The target is a DUF721 domain-containing protein from a Saprospiraceae bacterium.

Target sequence: MRDHESKLKDLLKNFSEQGHLKGKLLNKRIEIIWKERYQSIAVYTTKVQFKDGQLAVWVSSAPLRYELNLKKVQIILQLNEALKENLIVRLDIR

Starting antibody Fv, numbered sequentially along each chain: VH: DVQLVESGGGLVQPGGSLRLSCTVSGISVSDNWMTWVRQAPGKGLEYIGYINFDGGTNYADSVKGRFTISKDTSKNTVYLQMNSLRAEDTAVYYCARLDVILSSFGLWGQGTLVTVSS VL: DIQMTQSPSTLSASVGDRVTITCQSSQNVYANDLLSWYQQKPGKAPKLLIYWASNLQSGVPSRFSGSGSGTEFTLTISSLQPDDFATYYCAGEFLGPRITFGQGTKLEIK

Folding the sequences together gives this model.
């Protein structure tokens, strides 16, 4: 007879794996929204990374990085609107 | 202070060619998407095309193959080369900065008139 | 082919009136909100009023507002001032990017 501790351990492992997958899906969703919303910027976007409320976006164009940094507050608001959740707290343009 | 100043407009015959210039101060044409927009007398605005950071261009179907946008970064100037001109190309030609984040035109020149007539 | 149609083509109004101008697109504008509004006076270049359908450009009076999404958008002037008699254009961004202007709405003094 399997004890309750073994069954609990299996359940917690399954929840942890679901959380990891959900985090990867969220990162991918945010990247898609960024690239779809900003079609003229998408070709210059080399990496998008989201963790713990911080969105980091790597951009291969220096003038575009400058312009994006001027508009961070507006961009955060518009991306959260598209997500229908206030997930993004900080935007870092690299 | 940012200024966009168009020049080179004038009278030209159908089938002719003309090159417009947009001389820019206060911002660099190499750091911005620059566009041409025209307006026929008494008519609305018509988007012509852009030149982006990398020199890539795109054109409205009405002018594709006849018009070419280019830039000279050492002179901070954008050009519109217009070939095979037609009467319907008669318009005031504006240059404008396209803000690619806001998807809007916040900076415009005052325009230059091109008249295509026999 | 993308069509942007403004209504009405001409509008007569008095100072203090509330004015609404509509812009209808044959296709969704990109991201459903990449639509901008411009004011143009005779002999002058257009002036940006609204971007992202509803965001007021810096320096534009708060009596101007925009709304809408997808294919249908409105510009509202809440209390018309003498300086507001002009022609108004919408512009939509579409895949490419490609930009299309509406045909314009002339706002005249009654």

All structures here are computed models, and the binding outcomes are predictions drawn from them rather than measurements.

The mutant with VL D33W and VL L95F, compared with the starting design, is predicted to lose much of its affinity. VL Asp33 forms a salt bridge with target Arg37, whereas tryptophan only rests against Arg37 and Gln78. VL residue 95 grazes target Gln39 as either leucine or phenylalanine. The missing charge pair is the likelier cause, though the edits are not tested separately. The starting design remains the current lead.

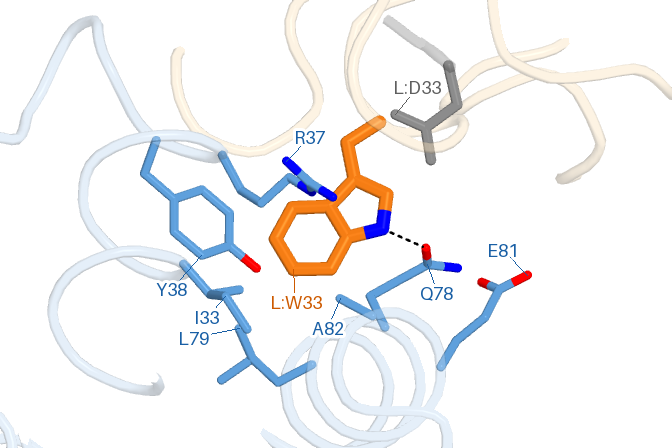
VL D33W near target Arg37, Gln78 and Glu81, with the old side chain in gray, the new one in orange and target residues in blue. These views use one predicted model apiece and draw its polar contacts as dashes; the text counts only contacts that most of the models share.

Once VH D54L and VL W52V are in the sequence, expected affinity is far lower. In the current lead, VH Asp54 lies against target Tyr44 and hydrogen-bonds to it, while VL Trp52 covers target Gln74 and Gln78. Leucine has no side-chain group for that bond, and valine offers much less surface. The mutant cannot be placed reliably on the target, so its contacts are unknown. Both edits are dropped.

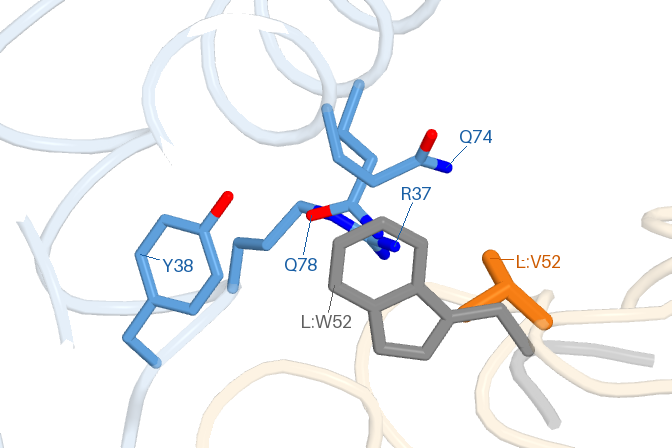
VL W52V with target Arg37, Tyr38, Gln74 and Gln78.

The predicted effect of VH I101T on affinity is strongly detrimental. This CDR-H3 isoleucine nestles among target Ile41, Leu64, Leu68 and Ile75, and also touches Glu67 and Lys71. Threonine retains only Leu68 and Lys71. Being smaller and polar, it probably underfills a largely hydrophobic patch between helices. Isoleucine stays.

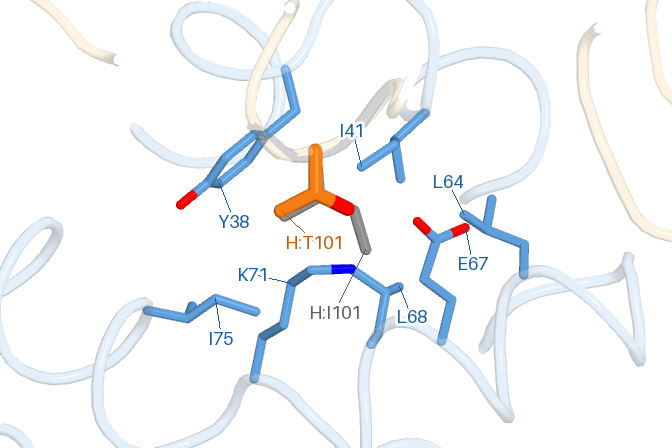
VH I101T among target Ile41, Leu64, Glu67, Leu68, Lys71 and Ile75.

For modeled binding, VH F53V is harmful. The phenylalanine in CDR-H2 spans target Tyr44, Pro63 and Leu64, but valine reaches only Tyr44. VH Ile101 also loses touch with target Ile75. A broad ring seems necessary to cover this nonpolar surface, and the current lead keeps it.

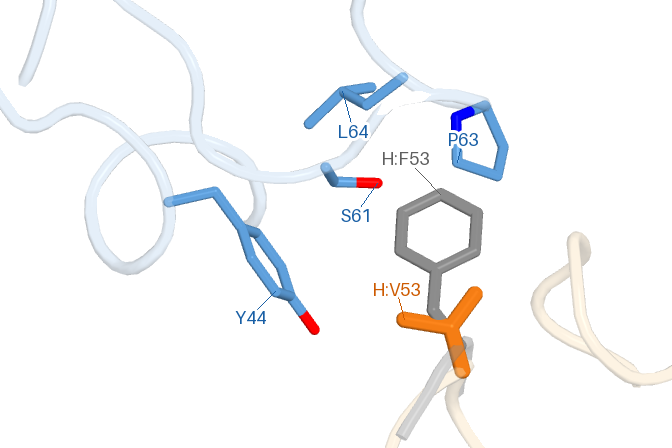
VH F53V with target Tyr44, Ser61, Pro63 and Leu64.

VH R97F with VL G96P seems, in the prediction, to hurt binding badly. VH Arg97 makes a salt bridge with target Glu67, which phenylalanine cannot replace. VL Gly96 hydrogen-bonds to target Gln39 through its backbone, and proline both removes the amide hydrogen and restricts the loop's shape. Either change could matter, but no dependable complex emerges to show which. Neither is kept.

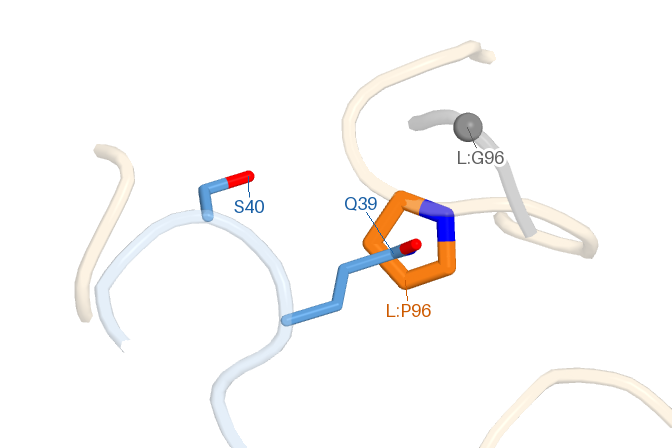
VL G96P, laid onto the earlier design's pose, beside target Gln39 and Ser40.

Pairing VH D99Q with VL E93Y is predicted to reduce affinity sharply relative to the current lead. VH Asp99 bridges to target Lys71 while sitting close to the like-charged Glu67. Neutral glutamine would remove the attraction along with the repulsion. Tyrosine, meanwhile, puts a bulky ring where VL Glu93 hydrogen-bonds to target Gln39. The mutant's placement is too uncertain to confirm either effect, and it is set aside.

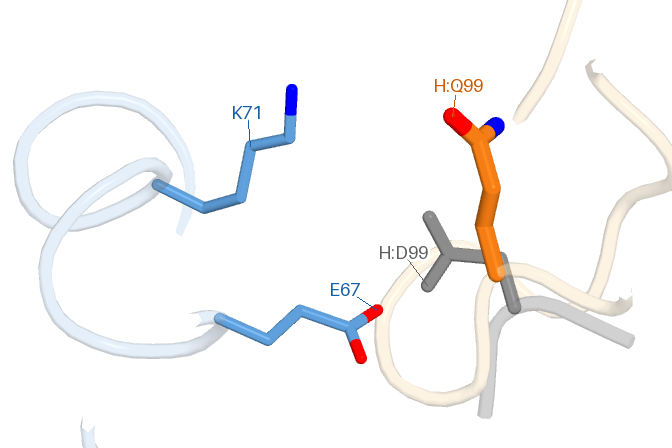
VH D99Q with target Glu67 and Lys71.

With VH L102Y and VL W52I in place, predicted affinity is higher. VH Leu102 touches only target Lys71, while tyrosine extends to Gln74 as well. VL Ile52 merely brushes target Arg37, Gln74 and Gln78, giving up the tryptophan's packing on the glutamines. Nearby, VH Val100 picks up target Ile41 as VH Ile101 releases Ile41 and Leu64. The tyrosine may take over some of the tryptophan's role at Gln74, but the gain belongs to the pair. This mutant becomes the current lead.

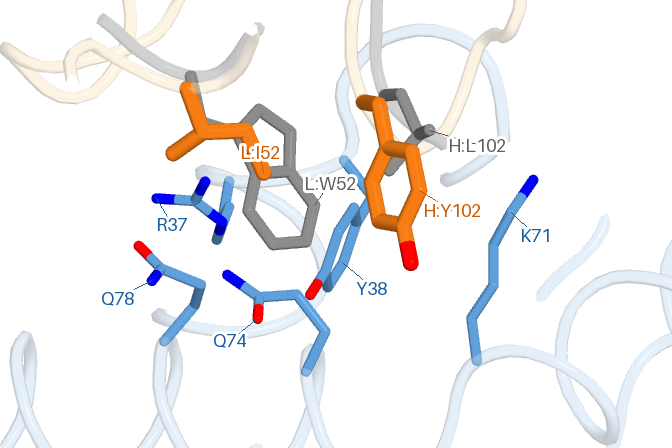
VL W52I and VH L102Y with target Arg37, Lys71, Gln74 and Gln78.

VH D99Y together with VL Y30L has a strongly detrimental computed effect on affinity. The first edit again removes the charge that pairs with target Lys71. The second replaces a tyrosine that hydrogen-bonds to the backbone of target Glu36 and leans on Glu36, Arg37 and Gln39. Leucine's side chain cannot supply that bond. With no trustworthy model of the complex, these remain possible explanations, and the current lead stands.

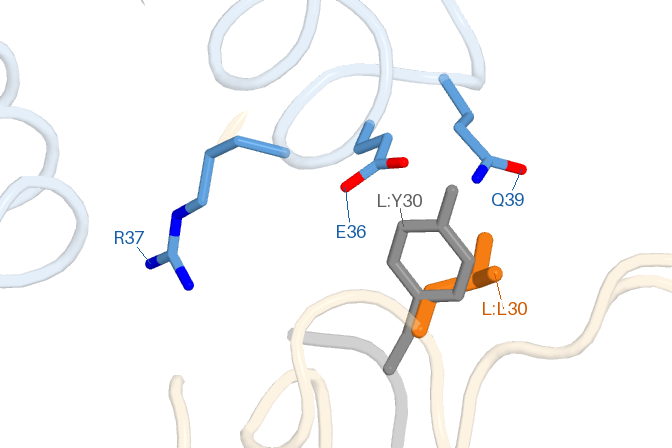
VL Y30L with target Glu36, Arg37 and Gln39.

The combination of VH D31N and VH I101L is harmful to predicted binding. VH residue 31 sits against target Pro63 before and after. VH Leu101 keeps target Leu68 and Lys71 but trades Glu67 for Tyr38, and neighboring VH Val100 comes away from target Ser40. Leucine is as hydrophobic as isoleucine, so its different branching may be what disturbs the loop, although the lost charge at VH 31 could contribute. Both edits are discarded.

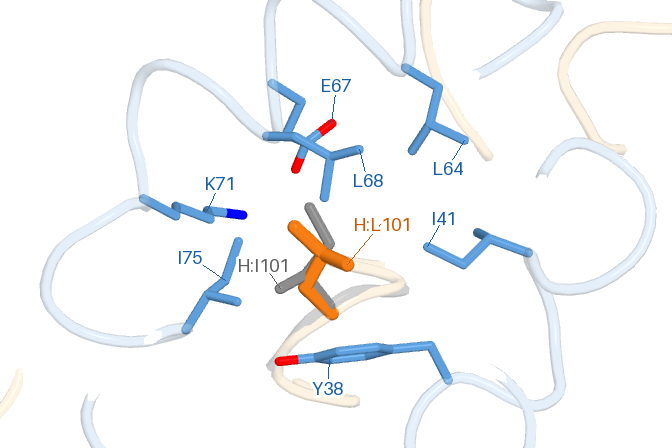
VH I101L among target Tyr38, Glu67, Leu68 and Lys71.

VL Y30E plus VL D33E appears to hurt modeled binding severely. Glutamate at VL 30 would put a negative charge near target Glu36 in place of the tyrosine's ring and hydroxyl. At VL 33 the charge is preserved, but the longer side chain may misalign the salt bridge to target Arg37. No convincing binding mode is found to check either idea, and the current lead is unchanged.

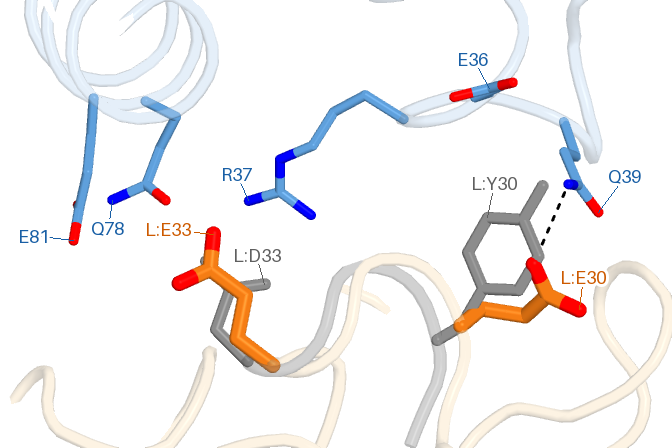
VL Y30E and VL D33E with target Glu36, Arg37, Gln39 and Glu81.

Against the current lead, VH D54W with VL P97T is predicted to reduce affinity greatly. Tryptophan puts a large ring where the compact VH Asp54 hydrogen-bonds to target Tyr44. Threonine replaces a CDR-L3 proline that lies near target Gln39 and probably stiffens the loop. The complex is again unresolved, so the loss cannot be pinned on either edit. Neither carries forward.

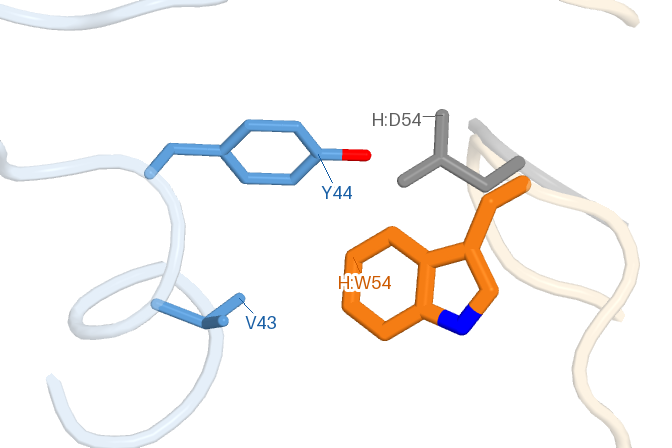
VH D54W with target Val43 and Tyr44.

Once VH D99A and VL I52L are introduced, expected affinity is much lower. VH Ala99 hardly reaches target Glu67 or Lys71, and the salt bridge is gone. VL Leu52 settles more firmly on target Gln74. VH Ile101 swaps target Glu67 for Tyr38, VH Val100 leaves target Ser40, and VL Tyr30 leaves target Arg37. As with glutamine and tyrosine at VH 99, the result suggests that the Lys71 bridge outweighs repulsion from Glu67, though each replacement comes with a second edit. The mutant is dropped.

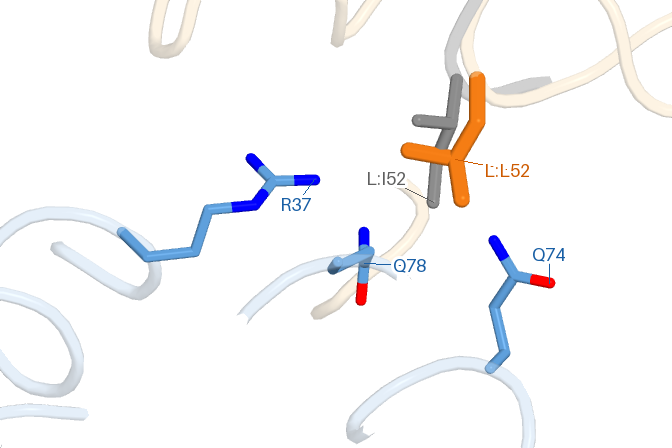
VL I52L with target Arg37, Gln74 and Gln78.

The predicted effect of VL Y30N and VL A31S on affinity is beneficial. VL Asn30 gives up the tyrosine's packing but hydrogen-bonds to the backbone of both target Glu36 and Arg37. VL Ser31 rests on Arg37 as alanine does, and VL Leu34 now joins it. VH Ile101 gains target Tyr38, while VL Asp33 moves near the like-charged target Glu81. A short, neutral amide may suit this exposed backbone in a way leucine and glutamate do not, but the serine's share is unknown. Both edits enter the current lead.

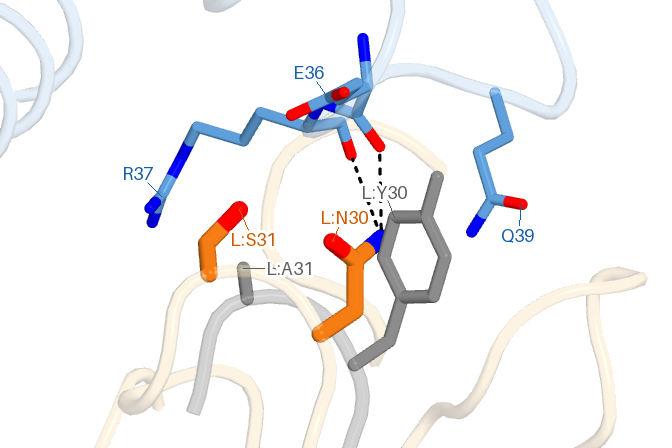
VL Y30N and VL A31S with target Glu36, Arg37 and Gln39.

For binding as modeled, VH Y102V with VL L95K is harmful. VH Val102 holds on to target Lys71 but falls short of Gln74, and VL residue 95 still only skims target Gln39. VL Asn30 exchanges its bond to the target Arg37 backbone for one to Gln39, and VH Ile101 loses target Tyr38. The pattern is consistent with a useful role for the tyrosine's reach, without isolating it. The current lead stays.

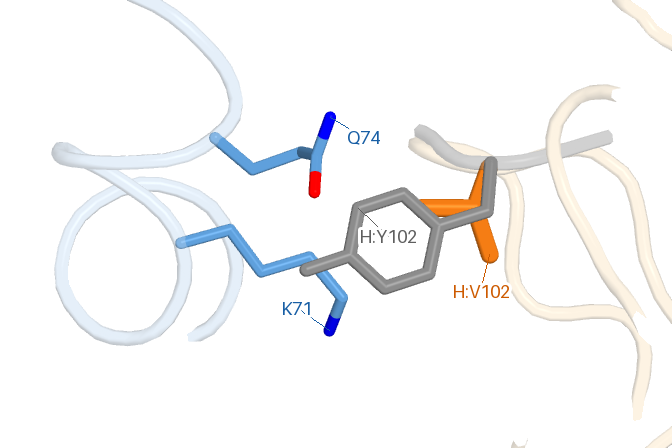
VH Y102V with target Lys71 and Gln74.

VH D54R with VH Y102D looks very damaging to predicted binding. VH Arg54 still lies on target Tyr44, but its hydrogen bonds go to target Ser60 instead. VH Asp102 forms a salt bridge with target Lys71 and a hydrogen bond with Gln74, while VH Ile101 loses target Tyr38 and Ile75. The new polar contacts alone would not suggest such a drop. They may fail to repay the lost packing, the lost Tyr44 bond and the cost of shedding water from charged groups. Neither edit is retained.

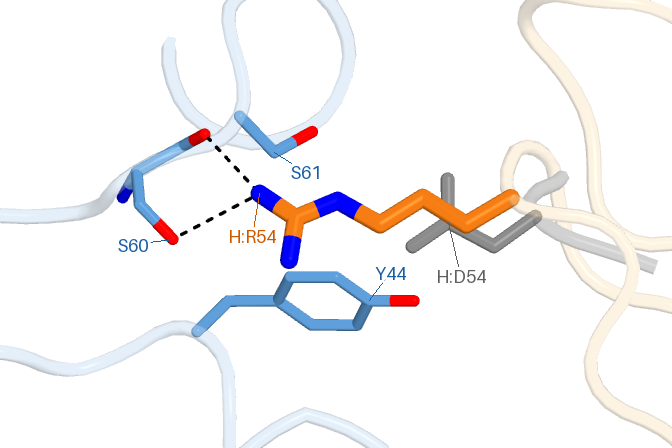
VH D54R with target Tyr44, Ser60 and Ser61.

VH W33F, compared with the current lead, is predicted to enhance affinity. The CDR-H1 tryptophan contacts only target Ser40, whereas phenylalanine also meets Ile41 and Tyr44. VH Tyr50 gains target Ser40, VH Asp54 adds a backbone hydrogen bond to target Tyr44, and VL Pro97 settles against target Gln39. A hydrogen bond from VL Asn55 to target Gln74 is lost. The smaller ring probably lets the surrounding loops sit closer to this helix, and the edit is kept.

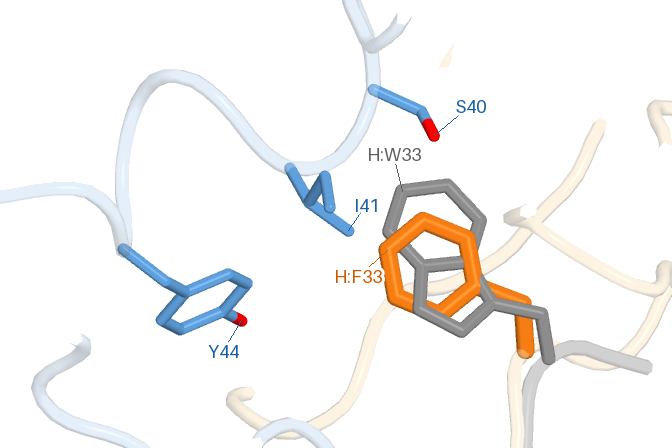
VH W33F with target Ser40, Ile41 and Tyr44.

The best design overall carries VH W33F and L102Y with VL Y30N, A31S and W52I. It is predicted to bind far better than the starting design, and its interface is modeled with confidence.

Final sequence: VH: DVQLVESGGGLVQPGGSLRLSCTVSGISVSDNFMTWVRQAPGKGLEYIGYINFDGGTNYADSVKGRFTISKDTSKNTVYLQMNSLRAEDTAVYYCARLDVIYSSFGLWGQGTLVTVSS VL: DIQMTQSPSTLSASVGDRVTITCQSSQNVNSNDLLSWYQQKPGKAPKLLIYIASNLQSGVPSRFSGSGSGTEFTLTISSLQPDDFATYYCAGEFLGPRITFGQGTKLEIK

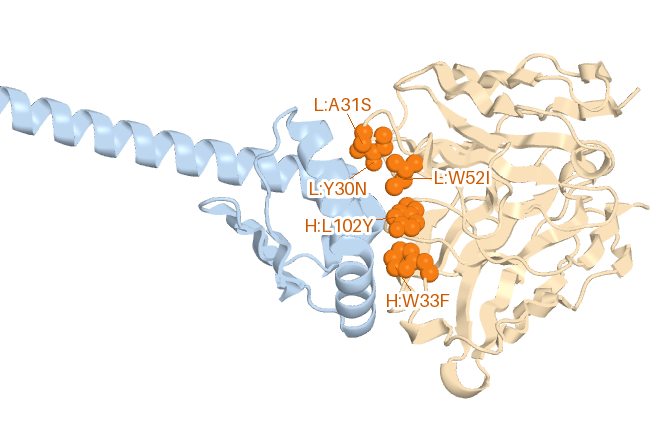
The whole final complex, with the target in pale blue, the binder in pale orange and side chains that differ from the start as orange spheres.

The predictions favor well-fitted hydrophobic side chains at the center of this site: isoleucine at VH 101 against target Leu68 and Ile75, phenylalanine at VH 53 over target Tyr44, Pro63 and Leu64, and phenylalanine rather than tryptophan at VH 33 against target Ser40, Ile41 and Tyr44. These preferences have the clearest support, since each position is tested by a lone edit.

Around that center, paired edits point toward a tyrosine at VH 102 spanning target Lys71 and Gln74, and toward matched charges: VH Arg97 with target Glu67, VH Asp99 with target Lys71, and VL Asp33 with target Arg37. The favored designs also offer hydrogen bonds from VH Asp54 to target Tyr44, from VL Asn30 to the target backbone at Glu36 and Arg37, and from VL Glu93 and the CDR-L3 backbone to target Gln39. The predictions argue against shrinking VH 53 or VH 101, removing those charge partners, putting proline at VL 96, or trading established packing for new charged contacts.